The target is subunit 8 of the conserved oligomeric Golgi complex from Caenorhabditis, possibly just one domain of it. The site lies along helices and mixes nonpolar patches with charged side chains.

Target sequence: MDSDLNFQSRDDIRNMGLEEMRRQKILLASELKAIDAQISDLAFNNYGTYADAGRATHDCSKTFGEMRDKTVNLSDQAEELTTAFQEFRAKAKKISDEQELVRKALDNSNPLWELLTLPSRMNICVRAGYYDLAYTLTNYGMQLQQQTQLYKNPLIKKVADHLVEARAYLLEELFNNQSTENCCSST

The starting design is a 65-residue minibinder with two helices: SKNMRILMKMKKAVKKIASLLDEIDIKIDEIEAIPTDEGFDELEELLEEIKELAAEIMEEYAKLS

This is the structural model for those sequences.
Amino acid sequence: MDSDLNFQSRDDIRNMGLEEMRRQKILLASELKAIDAQISDLAFNNYGTYADAGRATHDCSKTFGEMRDKTVNLSDQAEELTTAFQEFRAKAKKISDEQELVRKALDNSNPLWELLTLPSRMNICVRAGYYDLAYTLTNYGMQLQQQTQLYKNPLIKKVADHLVEARAYLLEELFNNQSTENCCSST
Amino acid sequence: SKNMRILMKMKKAVKKIASLLDEIDIKIDEIEAIPTDEGFDELEELLEEIKELAAEIMEEYAKLS
Repeated sequence: MDSDLNFQSRDDIRNMGLEEMRRQKILLASELKAIDAQISDLAFNNYGTYADAGRATHDCSKTFGEMRDKTVNLSDQAEELTTAFQEFRAKAKKISDEQELVRKALDNSNPLWELLTLPSRMNICVRAGYYDLAYTLTNYGMQLQQQTQLYKNPLIKKVADHLVEARAYLLEELFNNQSTENCCSST
Repeated sequence: SKNMRILMKMKKAVKKIASLLDEIDIKIDEIEAIPTDEGFDELEELLEEIKELAAEIMEEYAKLS
């Protein structure tokens, strides 16, 4: 699809997830500081005593209303921070899992540069008449095609398809060589 | 008084959340450098504790008359 988009996607996920968490944390810290100051103001002005007696001054009622708004906002900001974290974690895990599958498959099969040489090595075997070895290399191509996570990689796809394309020819060559084994060599 | 006890309980919860935000700063920096499942789990625990304390503040606020 887009190799540039793939690099951009990793940077965007890291920046968007971590920066959003940092931004939400800063907002939450600011609201906490405001709430703490308002709690102290209410306690200093003896609001608890006036509210218990059913008497609240206009200034105390205003502070009480502002604190209510900030407390609701605090809960909302805590939920937004949690949401930002959950989204970041899910994206990071998905990317990490995909990269681990690719790395494990490359380690188990061959180094990447050796994978790139497989079509050339198959062609050398064919030109030298080693059709059974060339056919064995096409079996590896078949395995790559069956591993859908690996086959999504355009480089792996090219190698696997190239190896598999030779399969019918090599099978026919192996059969023809067997057919002429006992005959007098008319060729 | 009842309302003063409520305000002091709210203040205690606010101070606890502030402390947890400091821990979250440290954990975010650690995750940025080396993301691990253990680091993500620890950050999630801090976030859950903050959400519990925020709910406690709202419950105590609702008791103010």

All structures and outcomes here are computed predictions, and none comes from an experiment. Each step mutates the running best, initially the starting design, and is compared with it.

## Step 1

Q: Binder Ser1 hydrogen-bonds to target Asp52, and Val14 packs against target Leu32 and Asp36. What does Ser1Arg/Val14Ile do?

A: Predicted affinity is lower, so the starting design stays. The variant has no reliable placement on the target, leaving the cause unclear.

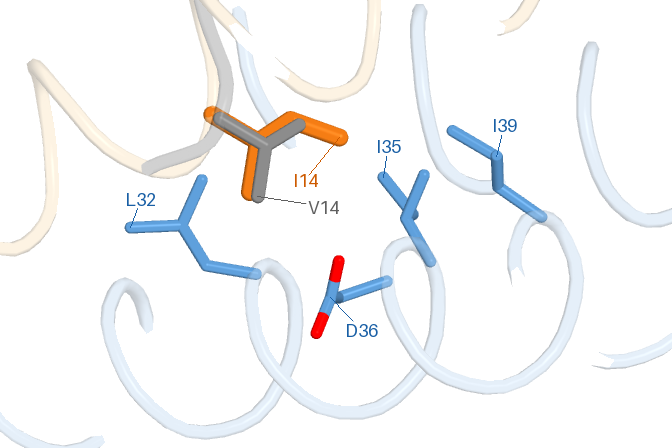
Val14Ile beside target Leu32, Ile35, Asp36 and Ile39, with the old side chain gray, the new one orange and target residues blue. Each close-up shows one of several predicted models, with close polar atoms joined by dashes; a bond that most other predictions lack is treated as absent in the text.

## Step 2

Q: Binder Met10 rests on target Met67, and Ile28 on target Arg22. How does Met10Ile/Ile28Leu fare?

A: The pair is expected to enhance affinity and becomes the running best. Ile10 keeps target Met67 and adds Ile39, while Leu28 reaches target Leu18 and Met21 as well as Arg22. Broader nonpolar packing probably outweighs binder Val14 losing target Asp36, though neither mutation can take sole credit.

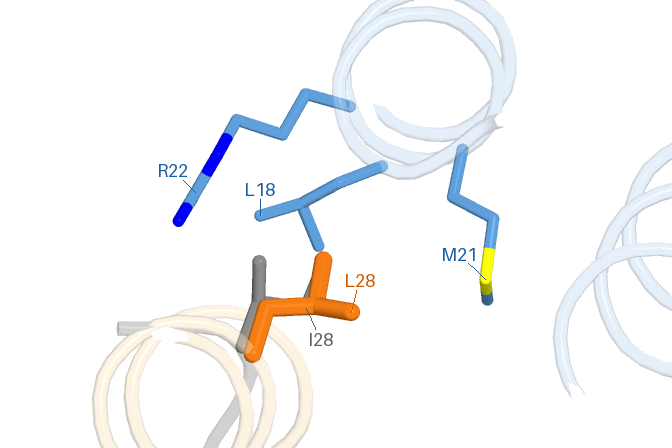
Ile28Leu with target Leu18, Met21 and Arg22.

## Step 3

Q: Binder Pro35, in a loop, grazes target Ile13. Glu44 packs on target Phe85 and forms a salt bridge with Arg89. What follows from Pro35His/Glu44Tyr?

A: The change is expected to hurt and is dropped. His35 only brushes the target, and Tyr44 lies against target Phe85 and Gln86. A neutral ring cannot replace the salt bridge, which may explain the result.

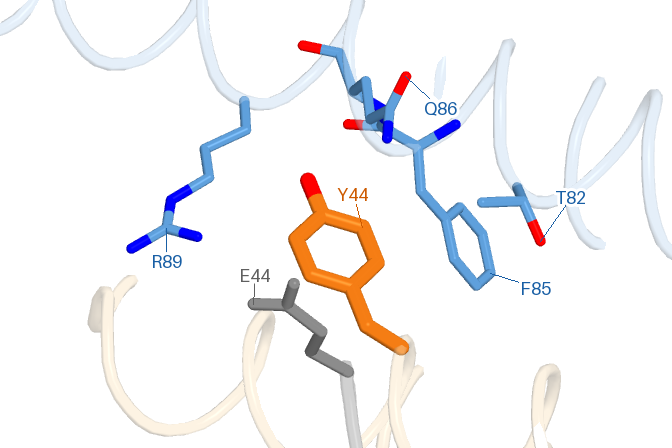
Glu44Tyr with target Thr82, Phe85, Gln86 and Arg89.

## Step 4

Q: Binder Met4 contacts target Ala43, Lys15 skims target Asp36, and Phe40 covers target Phe85, Phe88, Arg89 and Ala92. Does Met4Ile/Lys15Asp/Phe40Leu help or hurt?

A: It is expected to reduce affinity and is set aside. Ile4 makes no lasting contact, Asp15 brings negative charge near target Asp36, and Leu40 keeps the old partners except Ala92. Charge repulsion and lost packing are both plausible causes.

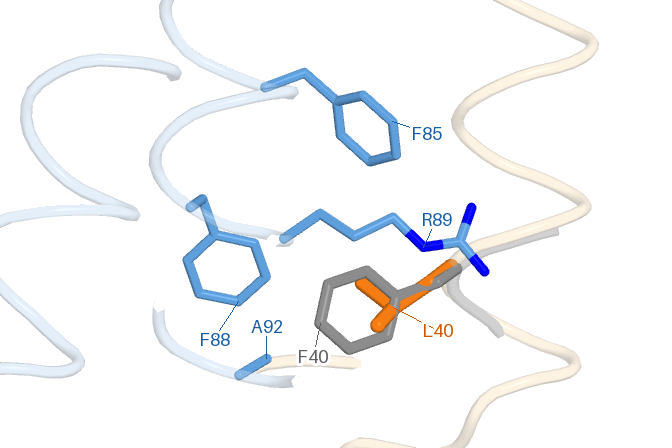
Phe40Leu with target Phe85, Phe88, Arg89 and Ala92.

## Step 5

Q: Binder Lys11 forms a salt bridge with target Asp36, packs on Ile39 and hydrogen-bonds to Ser40. Binder Glu32 contacts target Leu18 and pairs with Arg22, while Pro35 grazes target Ile13. What about Lys11Glu/Glu32Gln/Pro35Glu?

A: Predicted affinity is much lower, and the running best stands. No dependable pose emerges. Reversing one salt-bridging charge and neutralizing another likely spoils the electrostatic match.

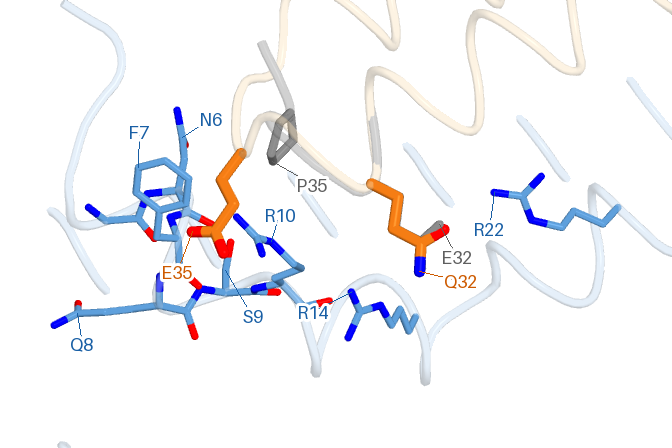
An overlay of Glu32Gln/Pro35Glu with target residues including Arg10, Arg14 and Arg22.

## Step 6

Q: Binder Met4 sits against target Ala43, and Ile31 against target Phe88. What is the effect of Met4Leu/Ile31Pro?

A: This pair is expected to hurt badly and is discarded. The binder's position becomes uncertain. Proline lacks the backbone amide hydrogen that a helix uses, so it may distort the first helix, although Leu4 could also contribute.

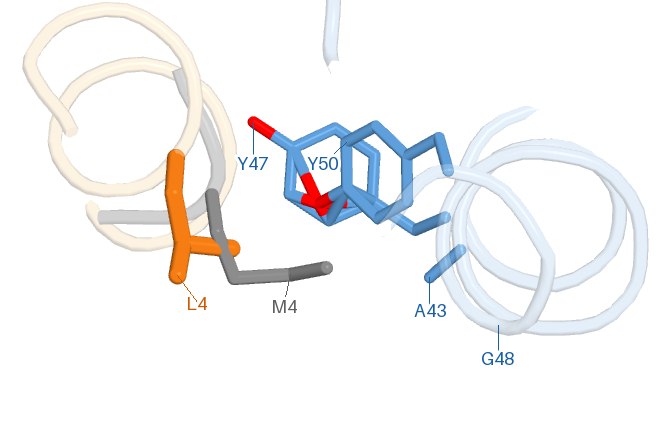
Met4Leu with target Ala43, Tyr47, Gly48 and Tyr50.

## Step 7

Q: Binder Lys2 has no regular partner, whereas Phe40 spans target Phe85, Phe88, Arg89 and Ala92. How does Lys2Tyr/Phe40Ala compare?

A: It is expected to reduce affinity sharply and is not kept. The complex cannot be modelled with confidence. Alanine's methyl group is probably too small to cover the target's aromatic patch.

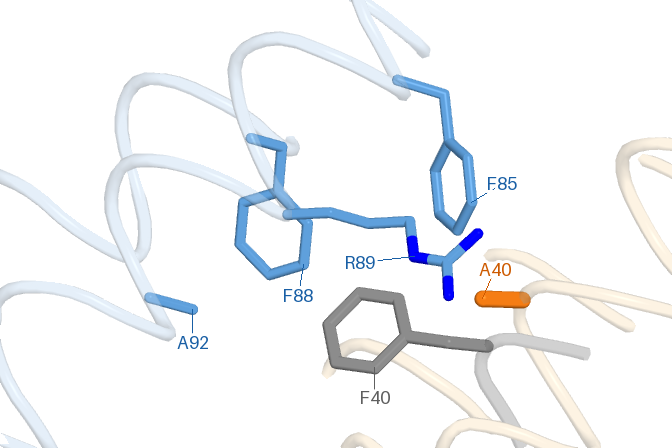
Phe40Ala with target Phe85, Phe88, Arg89 and Ala92.

## Step 8

Q: Binder Ile10 packs against target Ile39 and Met67, and Glu44 meets target Phe85 and Arg89. Where does Ile10Phe/Glu44Arg lead?

A: Predicted affinity is lower, leaving the running best unchanged. The binder adopts a different pose. Phe10 touches target Ile39, Thr57, Cys60 and Phe64, while Arg44 pairs with target Glu79 and hydrogen-bonds to Thr82. The bulkier ring, or repulsion from target Arg89, may disfavor the earlier arrangement.

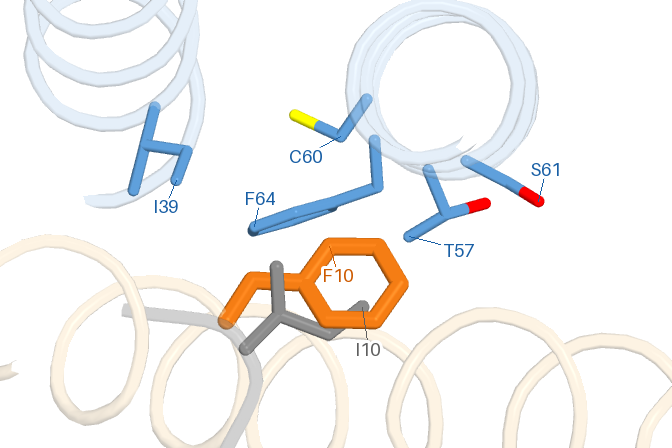
Ile10Phe with target Ile39, Thr57, Cys60 and Phe64, the old binder overlaid on the new pose.

## Step 9

Q: In the running best, neither Ser1 nor Asn3 of the binder holds a consistent target contact. What does Ser1Gly/Asn3Leu bring?

A: Much lower predicted affinity rules this variant out. It has no trustworthy pose, and the earlier contacts do not explain why.

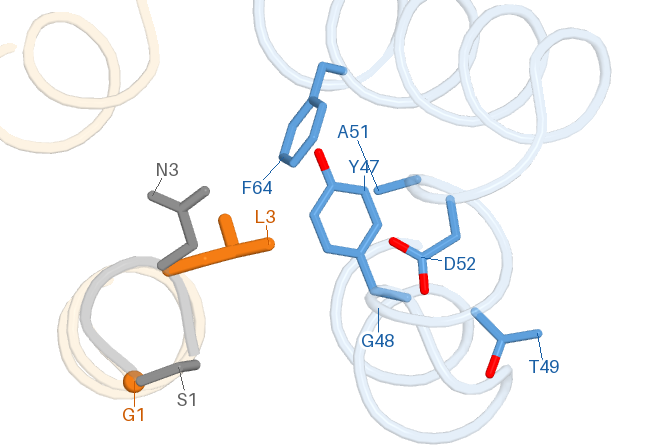
Ser1Gly/Asn3Leu near target Tyr47, Gly48, Asp52 and Phe64.

## Step 10

Q: Binder Lys11 engages target Asp36, Ile39 and Ser40, and Leu47 packs on target Leu81 and Phe85. What happens with Lys11Ser/Leu47Phe?

A: The mutations are expected to hurt greatly and are left behind. No convincing complex is predicted. Serine lacks lysine's reach and charge, and phenylalanine may crowd its patch. As in step 5, removing the salt bridge to target Asp36 is a likely factor.

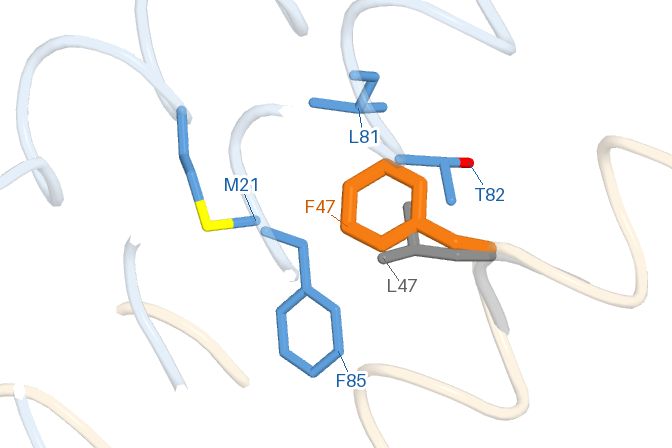
An overlay of Leu47Phe with target Met21, Leu81, Thr82 and Phe85.

## Step 11

Q: Binder Glu32 touches target Leu18 and forms a salt bridge with Arg22, while Ala33 has no steady partner. What is predicted for Glu32Arg/Ala33Tyr?

A: Affinity is predicted to be lower, so the running best holds. Arg32 still packs on target Leu18 but loses the salt bridge, and Tyr33 finds no lasting contact. Positive charge probably suits this arginine-rich region poorly.

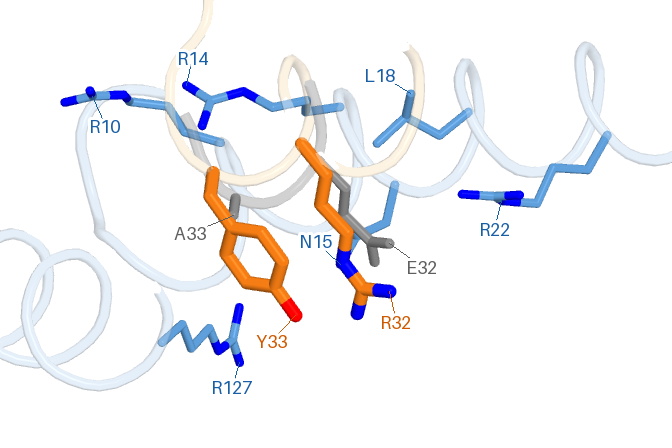
Glu32Arg/Ala33Tyr near target Arg10, Arg14, Leu18 and Arg22.

## Step 12

Q: Binder Lys15 skims target Asp36, and Phe40 covers target Phe85, Phe88, Arg89 and Ala92. Binder Tyr61 packs on target Phe64, Met67 and Arg68, hydrogen-bonding to the backbone of Phe64 and Arg68. How does Lys15His/Phe40Leu/Tyr61Glu do?

A: Predicted affinity is higher, making this the running best. His15 hydrogen-bonds to target Asp36, and Leu40 retains target Phe85, Phe88 and Arg89. Glu61 packs on target Met67, Arg68 and Thr71, with hydrogen bonds to Thr71 and the Arg68 backbone. The new polar contacts may account for the gain. Phe40Leu also appears in step 4, with the opposite outcome, so its own effect remains unresolved.

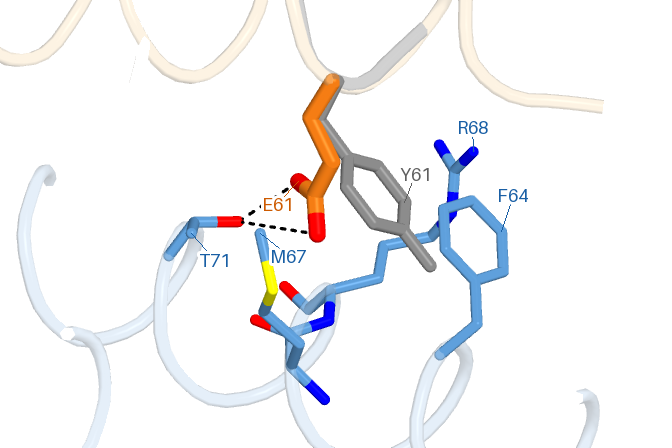
Tyr61Glu with target Phe64, Met67, Arg68 and Thr71, the old binder overlaid on the new pose.

## Step 13

Q: Binder Leu40 lies on target Phe85, Phe88 and Arg89, and Leu43 shares target Phe85. What comes of Leu40Val/Leu43Val?

A: The pair is expected to reduce affinity substantially and is rejected. Both valines touch target Phe85, but Val40 no longer reaches Phe88, and binder Leu28 loses target Arg22. Valine is shorter than leucine and less favorable in helices, and either trait could matter.

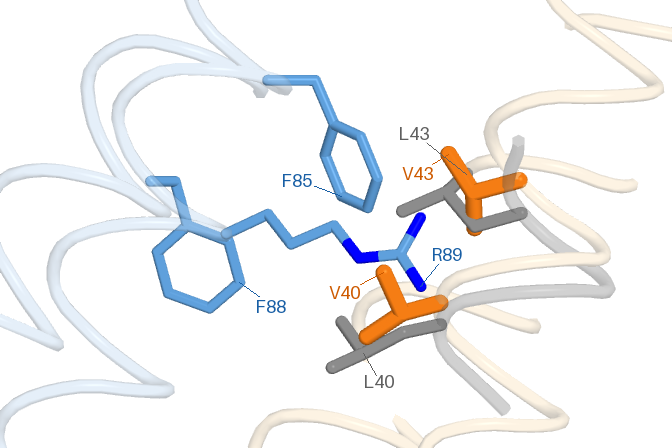
Leu40Val/Leu43Val with target Phe85, Phe88 and Arg89.

## Step 14

Q: Binder Leu21 nestles against target Lys25, Leu28 and Ala29. Binder Glu32 now packs on target Arg10 and Leu18 and forms salt bridges with Arg10, Arg14 and Arg22. What does Leu21Lys/Glu32Lys do?

A: Predicted affinity is far lower, and neither mutation is kept. No pose is well supported. Lys21 would put charge into a largely nonpolar contact, and Lys32 would face arginines, so both are plausible liabilities.

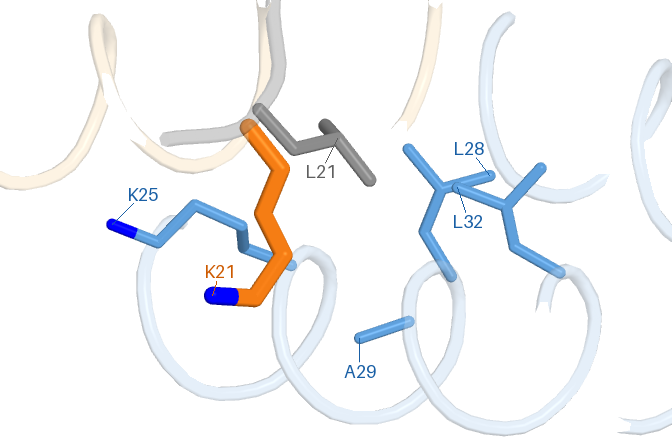
Leu21Lys with target Lys25, Leu28, Ala29 and Leu32.

## Step 15

Q: Binder Glu32 pairs with target Arg10, Arg14 and Arg22, and Asp41 with target Arg89. How does Glu32Asp/Asp41Trp turn out?

A: It is expected to hurt severely, and the running best remains. Asp32 keeps target Leu18 and Arg22, and its backbone hydrogen-bonds to Arg14, but the salt bridges to Arg10 and Arg14 disappear. Trp41 hardly meets target Arg89. The shorter reach of Asp32 and the missing charge at binder position 41 may both contribute.

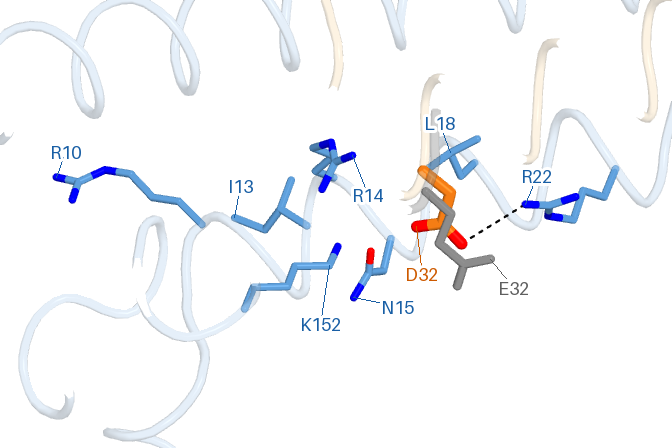
Glu32Asp near target Arg10, Arg14, Leu18 and Arg22.

## Step 16

Q: Binder Leu53 has no stable target contact, and Ala54 just brushes target Ser75. What results from Leu53Val/Ala54Ile?

A: The change is expected to help and becomes the running best. Val53 still has no steady partner, but Ile54 packs against target Leu74 and Ser75. Filling this space is the likeliest benefit, although the mutations are not tested separately. Some contacts elsewhere lapse, including the hydrogen bond from binder His15 to target Asp36.

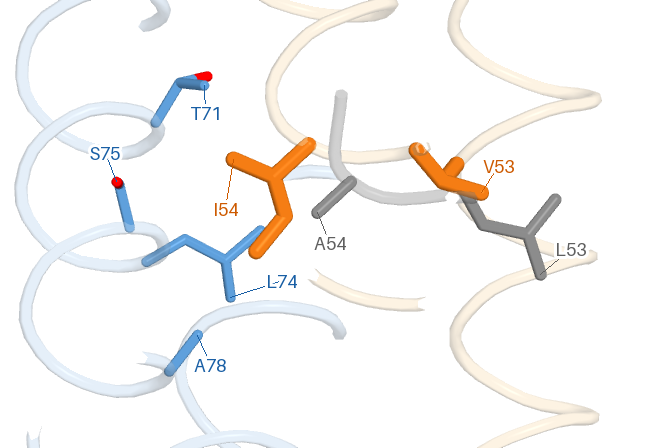
Leu53Val/Ala54Ile near target Thr71, Leu74, Ser75 and Ala78.

## Step 17

Q: Binder Asn3 now rests on target Phe64, and Leu43 on target Phe85. What is the outcome of Asn3Thr/Leu43Glu?

A: It is expected to reduce affinity and is not adopted. The pose shifts, with Thr3 touching target Thr57 and Glu43 pairing with target Arg14 while still contacting Phe85. Binder Met4, Leu7 and Lys11 lose contacts with target Ala43, Met67 and Ser40, respectively. The new salt bridge apparently does not offset these losses.

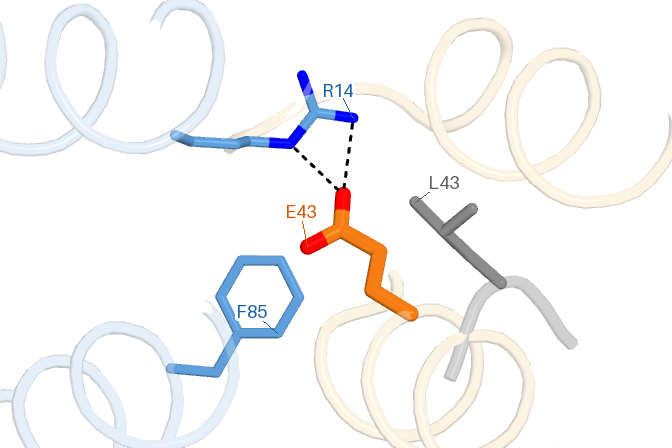
Leu43Glu with target Arg14 and Phe85, the old binder overlaid on the new pose.

## The overall best design

The design from step 16 is best, with a confidently modelled interface and much higher predicted affinity than the start. It carries Met10Ile/Lys15His/Ile28Leu/Phe40Leu/Leu53Val/Ala54Ile/Tyr61Glu.

Final sequence: SKNMRILMKIKKAVHKIASLLDEIDIKLDEIEAIPTDEGLDELEELLEEIKEVIAEIMEEEAKLS

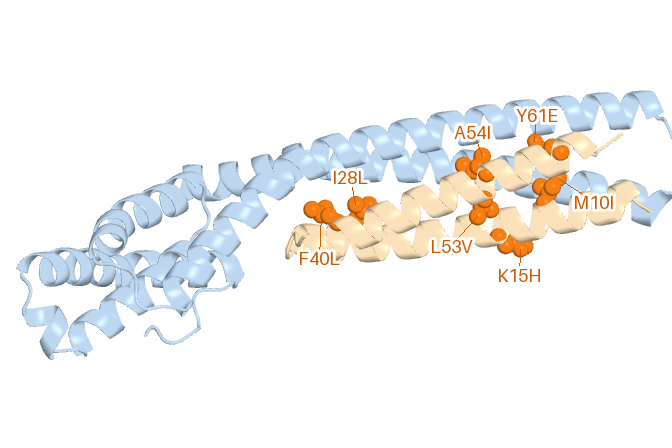
The final complex, with the target pale blue, the binder pale orange and side chains that differ from the start as orange spheres.

## What this target wants

The predictions favor nonpolar packing along both binder helices. On the first, Ile10 meets target Ile39, Leu21 meets target Leu28 and Ala29, and Leu28 meets target Leu18 and Met21. On the second, leucines at 40, 43 and 47 cover the patch around target Phe85, and Ile54 reaches target Leu74.

They also favor matched charges: binder Lys11 facing target Asp36, binder Glu32 facing target Arg22, and binder Asp41 and Glu44 facing target Arg89. Binder Glu61 adds a hydrogen bond to target Thr71.

The predictions argue against removing or reversing those charges, shortening binder Glu32, shrinking binder position 40 below leucine, charging positions 21 or 43, and placing proline in a helix. Because every step combines mutations, these preferences remain inferences.